A binding site made largely of strands and loops rich in threonine, serine, asparagine and aspartate poses a problem of hydrogen bonding. Water already satisfies these groups, so a binder must replace it with well-placed partners while covering what little nonpolar surface there is. Here such a site lay on a bacterial blue (type 1) copper domain-containing protein, and the binder was a nanobody. All structures and effects on binding were computed, and none has been tested by experiment.

Target sequence: MKKIFIPLIASMFFFSTCAKEDENDPENASVSLSDNATTFSVTVSSGKYHLDGSSNPSLKLKRGYVYYFDATDSTTSSHPLLLSSSSSGGNTSGEYTNGVTNSQTENGTLTFQVPSDAPSTLYYVCGNHSGMGGEINISD

Starting nanobody: QVQLVESGGGLVQAGGSLRLSCAASGSISSFVLMGWYRQAPGKQRELVAAIDKGGNINYADSVKGRFTLSRDNAKNTVYLQMNSLKPEDTAVYYCNVVTKRNYWGQGTQVTVSS

Backbone model:
């Protein structure tokens, strides 16, 4: 029965937000483990975000983990990337900033440290264009 | 595969300045972010400042205007110039490098006395 996550050397004790086993190692170590930084390479084409080459993909993220949206590509100019409670985009209504660094980034990197109390559904959207973005499913 | 060497912490009076340094070596050409987090006792580790590969720098609101992050690309070193320090800035400061993995320094204590 594989119900137990292996407690791995994690990248961070930077948050004891949930007192859970942090798979990121916080202690001066390049220790391998489940503390892989999950990064998404973000580009824009045809009015859509492409994350690692997939057009407007749905994402599955976990509470207590940190995710990086690398939107440094020049195609992200004029496409401020944000997280939101609304799927619509085209504005910043419903912007979700808890655990988020550099929201509304263009040519930059958005970091999302998923809070323990994050809703089960969020969206990434463009602040300027409706229909650009995708659903974020958040689980434990 | 990534080694981080931090320096520059210490004790300083409120209103004073410190400069932190973090030299990164190893497989860092594909970094996503480099920067600093801090953790005060009983608190969560929080972002202080980070720079991405495009040179964009993001600061926590609590340090904007007082702290300056810079990077020496030739040395793969990031610096945190901390000015106008307040007792609330007292924490262990951790260098952070993000590639496909999170790498953390050992931490350096910064103590700001009133």
């Amino acid at each position: 029965m594989k119900k137990i996550f292996i407690p791995l050397i994690a990248s961070m004790f930077f948050f004891s937000t949930c007192a859970k086993e942090d798979e990121n190692d916080p202690e001066n170590a390049s220790v391998s483990l489940s503390d892989n930084a999950t990064t998404f390479s973000v580009t824009v084409s045809s009015g859509k975000y492409h994350l690692d080459g997939s057009s407007n993909p749905s994402l599955k993220l976990k509470r207590g983990y940190v995710y990086y949206f690398d939107a440094t590509d020049s195609t992200t100019s004029s496409h401020p990337l944000l997280l939101s409670s609304s799927s619509s985009g085209g504005n910043t209504s419903g912007e979700y900033t808890n655990g988020v660094t550099n929201s509304q980034t263009e040519n930059g990197t958005l970091t999302f440290q998923v809070p323990s109390d994050a809703p089960s559904t969020l969206y990434y959207v463009c602040g300027n264009h409706s229909g650009m973005g995708g659903e974020i499913n958040i689980s434990d | 595969q990534v080694q981080l060497v931090e320096s520059g912490g210490g004790l300083v009076q409120a209103g004073g300045s410190l400069r932190l340094s973090c030299a990164a070596s190893g497989s860092i050409s594909s970094f996503v972010l480099m920067g600093w987090y801090r953790q005060a006792p009983g608190k969560q580790r929080e972002l202080v400042a980070a720079i991405d590969k495009g040179g964009n720098i993001n600061y926590a609101d609590s340090v904007k205007g007082r702290f300056t992050l810079s990077r020496d690309n030739a040395k793969n070193t990031v610096y945190l110039q901390m000015n106008s320090l307040k007792p609330e800035d007292t924490a262990v400061y951790y260098c952070n490098v993000v590639t496909k993995r999170n790498y953390w320094g050992q931490g350096t204590q910064v103590t700001v006395s009133s």

Residues are numbered sequentially along each chain, without an antibody numbering scheme. Mutations always refer to the binder.

At the outset, the binder's L33 and V98 lay against target Y68, and its K53 formed a salt bridge with target D70. Each variant was built on the running best and compared with it.

The first variant, G54->N/R101->Y, came out ahead in the prediction and became the running best. In CDR2, glycine had only grazed target T72, whereas asparagine rested on it and hydrogen-bonded to the backbone of target T72 and N107. In CDR3, tyrosine traded arginine's salt bridge with target D35 for simple contact. The pose shifted, and binder D52 lost a hydrogen bond to target T109. The new amide plausibly helped, although the two mutations were not separated.

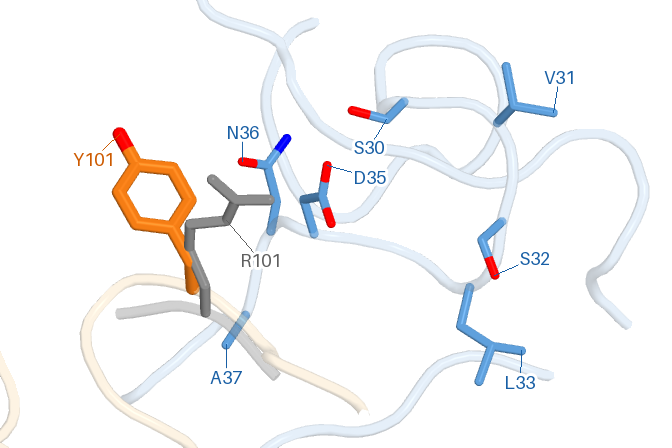
R101->Y near target L33, D35 and A37, with the old side chain gray, the new one orange and target residues blue. Here and below, any dashes link polar atoms that lie close in one sampled model; the text goes by what most predictions agree on, which may be fewer bonds.

For L33->N/K100->Y, the predicted effect was strongly negative. The CDR1 leucine had covered target Y68 and T109, and the backbone of K100 in CDR3 had paired with that of target A37. No reliable pose emerged, so the new contacts were unknown, but a polar amide is probably a poor substitute for leucine against an aromatic ring.

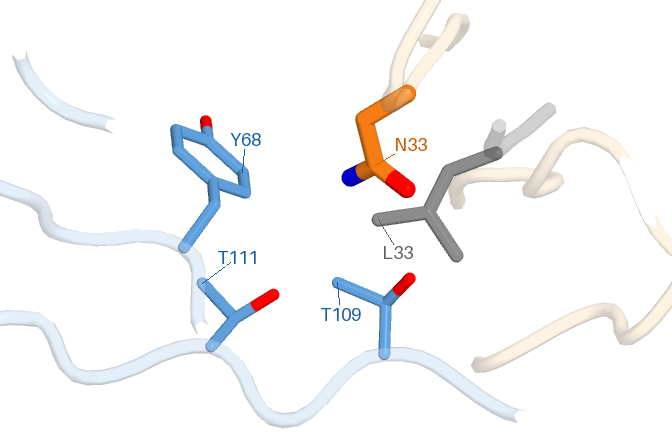
L33->N with target Y68, T109 and T111.

M34->S/N102->Q was more likely to bind, by the model, and both mutations were carried forward. Binder position 34 in CDR1 made no lasting contact before or after. In CDR3, the longer glutamine kept asparagine's hydrogen bond to target Y68, moved its backbone pairing from target D35 to S34, and lay against target S34, A37 and Y68. As the pose adjusted, binder K100 paired with the backbone of target T39, while framework L47 left target T101. A better alignment of CDR3 may explain the gain, though an indirect contribution from the serine remained possible.

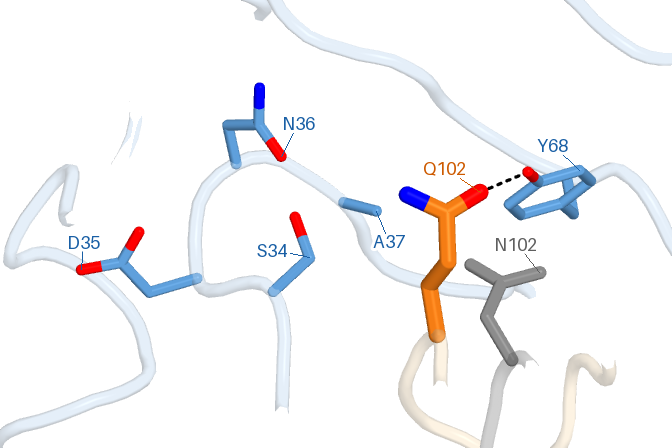
N102->Q beside target S34, D35, A37 and Y68.

L33->E/K53->R fell far behind in the prediction, and the model could not place it with confidence. Glutamate brought a charge to the position that had covered target Y68 and T109, a likely penalty. Arginine preserved the charge that had paired with target D70, but its fit could not be judged separately.

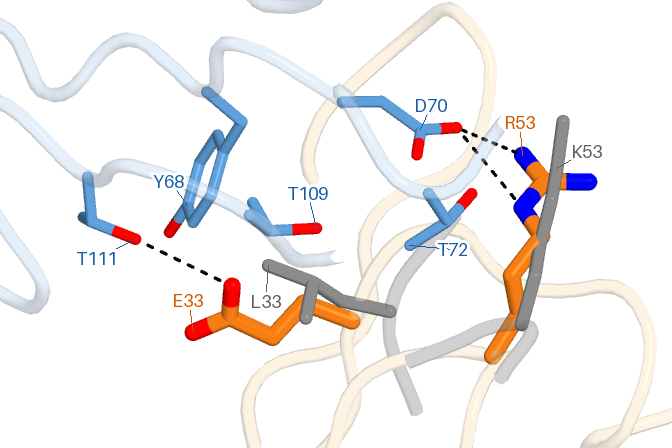
L33->E/K53->R with target Y68, D70, T72 and T109.

The model rated D52->G/K100->L much less likely to bind, and found no dependable pose. The binder's CDR2 aspartate had rested on target T72. Its K100 had hydrogen-bonded with target T39 and formed a salt bridge with the target's own D52. Leucine could supply no such charge, and glycine may have loosened CDR2.

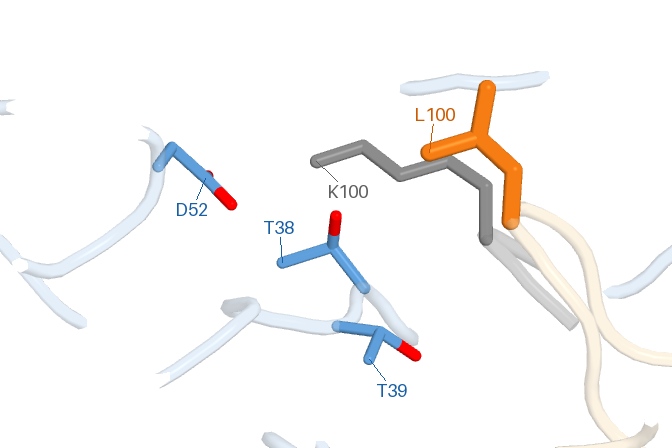
K100->L near target T38, T39 and D52, with the variant laid onto the earlier design's pose.

With D52->L/N54->S, the predicted effect was again sharply negative, and the pose was uncertain. Both original residues had contacted target T72. Leucine put a nonpolar group into polar surroundings, and serine was probably too short to span the backbone of target T72 and N107 as asparagine had.

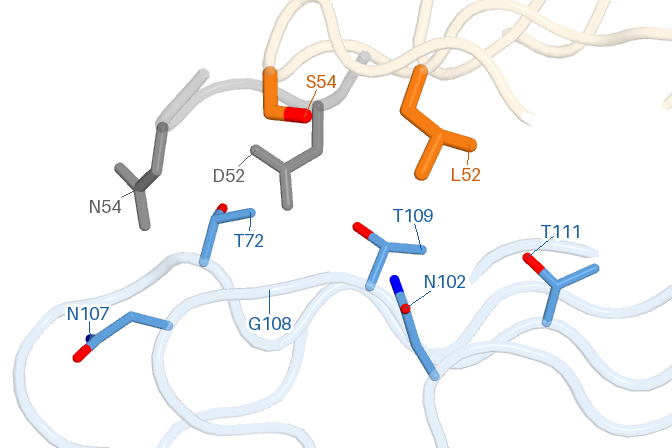
D52->L/N54->S among target T72, N107, G108 and T109.

T99->H/Y103->W, both in CDR3, came out behind in the prediction. Histidine kept the backbone hydrogen bond to target T39, but tryptophan only brushed target L33, against which tyrosine had nestled. The pose shifted, and binder K100 lost a hydrogen bond to the target T39 backbone. The larger rings seemed to disturb the loop's fit.

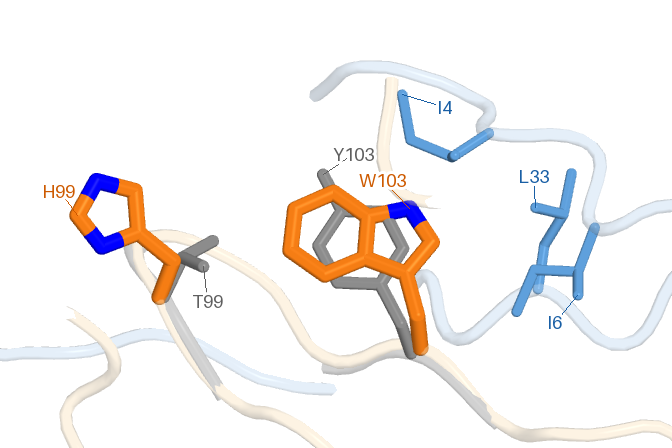
T99->H/Y103->W with target I4, I6 and L33, the old binder laid onto the new pose.

K53->S/Q102->M had a large negative predicted effect. Serine hydrogen-bonded to target T72 but gave up the salt bridge to target D70. Methionine still touched target Y68, without glutamine's hydrogen bonds to that residue and to target S34. In the altered pose, binder K100 also lost its backbone pairing with target T39 and its salt bridge. Nonpolar contact apparently could not replace these directed interactions.

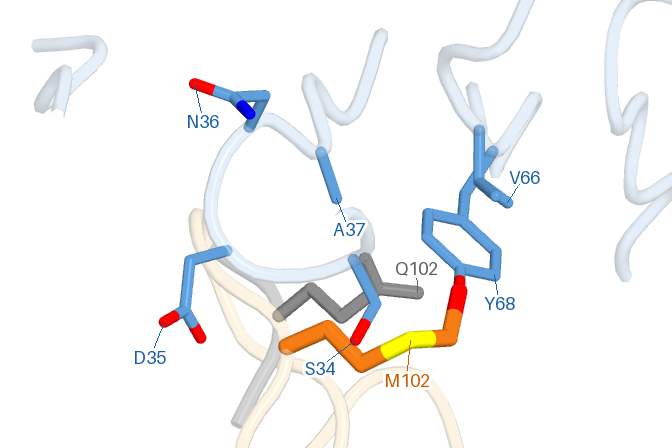
Q102->M near target S34, A37, V66 and Y68.

L33->Y/N54->F was far less likely to bind, by the model. Tyrosine still covered target Y68 and T109, and phenylalanine still met target T72, but its ring could not make asparagine's hydrogen bonds. The binder moved, and its N56 lost the bond to the target N107 backbone. New hydrogen bonds from binder Y37 and N96 to target Y68 evidently did not compensate.

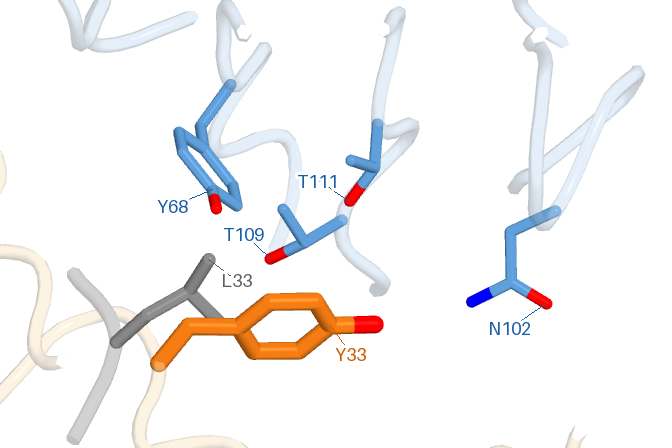
L33->Y beside target Y68, N102, T109 and T111.

The prediction put L33->Y/Y101->P far behind. Tyrosine at 33 reached target T111 as well as Y68 and T109, while proline left the old ring's contact with target L33 and just skimmed target T38. Binder K100 and Q102 both lost their backbone pairing as the pose changed. Proline lacks an amide hydrogen and restricts the chain, so it may have distorted this stretch, although the bulkier residue at 33 could also have displaced it.

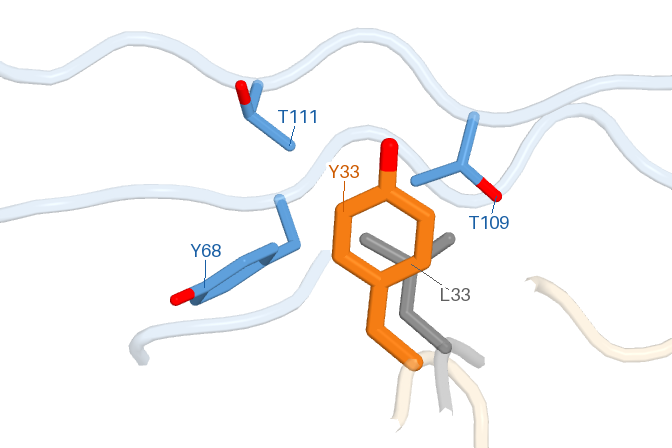
L33->Y with target Y68, T109 and T111.

For V32->I/N54->K, the predicted effect was heavily negative. Isoleucine in CDR1 kept valine's contacts with target T39 and D70. Lysine retained a hydrogen bond to the target T72 backbone but none to N107. The pose shifted, and binder T99 and K100 lost backbone bonds to target T39. Either extra bulk beside that strand or the weakened CDR2 attachment could have been responsible.

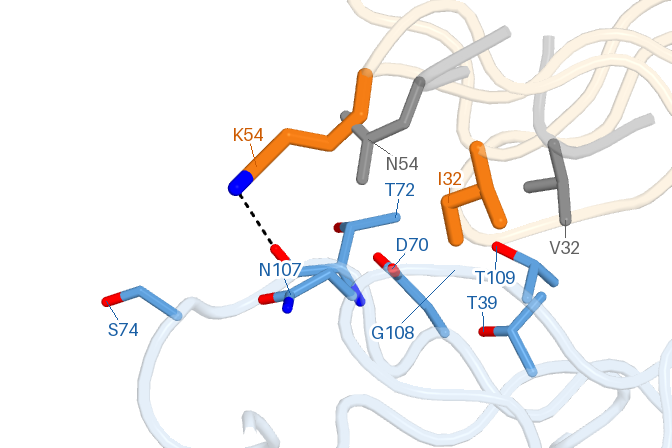
V32->I/N54->K near target T39, D70, T72 and N107.

K53->N/N96->A was less likely to bind, by the model. Asparagine hydrogen-bonded to target T72 but, like serine earlier, offered no charge to target D70. Alanine at the base of CDR3 removed a faint contact with target Y68. In the shifted pose, binder Y103 left target L33, and framework W104 lost its backbone pairing with target S32. The missing salt bridge probably contributed.

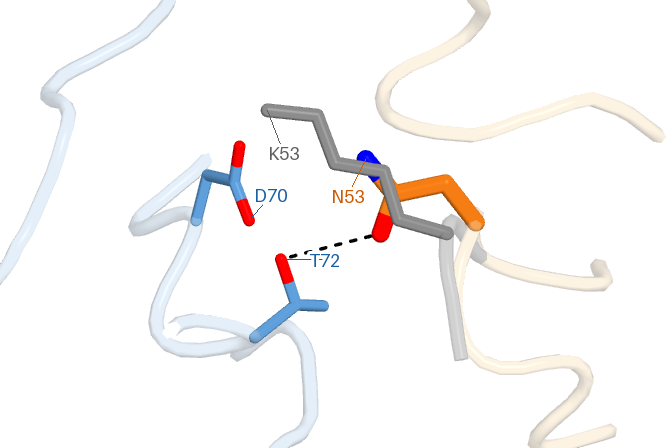
K53->N with target D70 and T72.

N56->Y/Y101->W trailed far behind in the prediction. The CDR2 asparagine had bonded to the target N107 backbone, whereas tyrosine found no stable partner. Tryptophan lost the contact with target L33 and scarcely reached target A37. The binder moved, and its K100 and Q102 lost their backbone pairing, suggesting that the larger side chains did not suit the earlier arrangement.

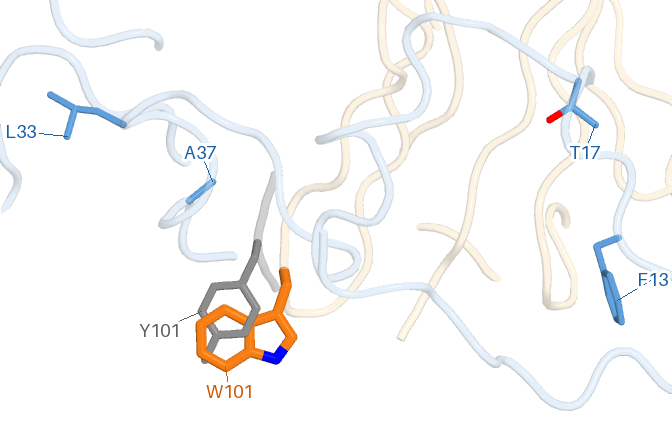
Y101->W with target F13, T17, L33 and A37.

The predicted effect of V32->S/K53->Y was strongly negative, with no trustworthy pose to inspect. Valine had lain against target T39 and D70, and lysine had paired with that same aspartate. Removing both the nonpolar cover and the positive charge probably left this patch poorly matched.

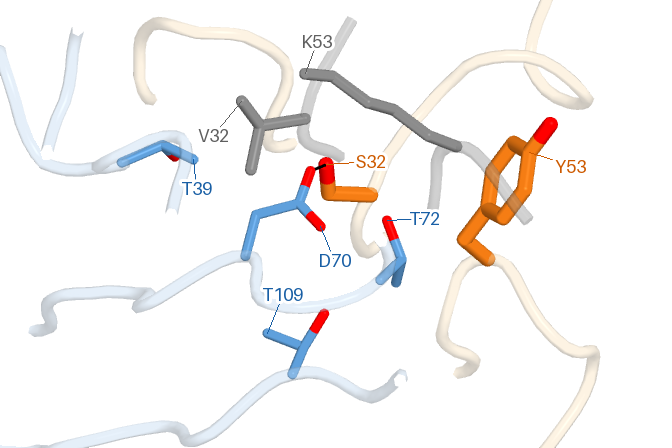
V32->S/K53->Y near target T39, D70, T72 and T109.

N54->G/Y101->R, which restored two starting residues, came out behind in the prediction. Glycine gave up the hydrogen bonds to target T72 and N107. Arginine left target L33 and only grazed target D22 and A37, without recovering its original salt bridge. The pose shifted, and although binder D52 regained its bond to target T109, binder K100 lost its backbone pairing and salt bridge. The asparagine and tyrosine thus still appeared useful as a pair.

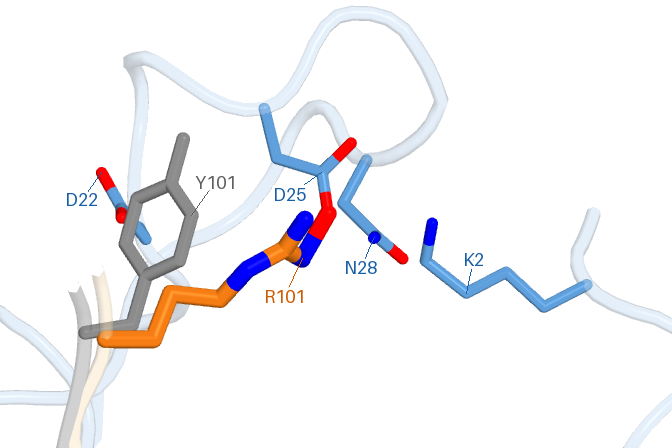
Y101->R with target K2, D22, D25 and N28, the old binder laid onto the new pose.

The best design overall carried M34->S/G54->N/R101->Y/N102->Q. It came out far ahead of the start in the prediction, with an interface modeled at moderate confidence.

Final nanobody: QVQLVESGGGLVQAGGSLRLSCAASGSISSFVLSGWYRQAPGKQRELVAAIDKNGNINYADSVKGRFTLSRDNAKNTVYLQMNSLKPEDTAVYYCNVVTKYQYWGQGTQVTVSS

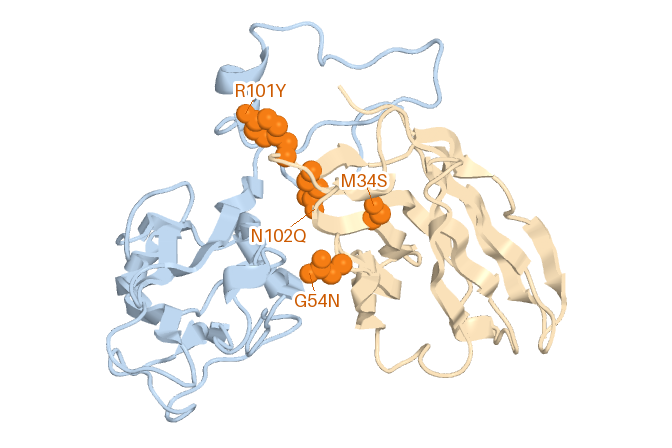
The final complex, with the target pale blue, the binder pale orange and side chains that differ from the start as orange spheres.

Because mutations came in pairs, preferences at single positions remain inferences. In CDR1, the predictions favored modest nonpolar side chains: V32 against target T39 and D70, and L33 over target Y68 and T109. In CDR2, they favored D52 against target T72, lysine at 53 for target D70, and asparagines at 54 and 56 to engage the target backbone around T72 and N107.

In CDR3 and just beyond, they favored backbone pairing of binder K100, Q102 and W104 with target T39, S34 and S32, respectively. The supporting side chains were lysine at 100 for target D52, glutamine at 102 for target Y68, and tyrosines at 101 and 103 against target L33. The changes to avoid, by the model, were polar or bulky replacements at binder position 33, loss of the lysines or the hydrogen-bonding amides, and proline or tryptophan in place of the CDR3 tyrosines.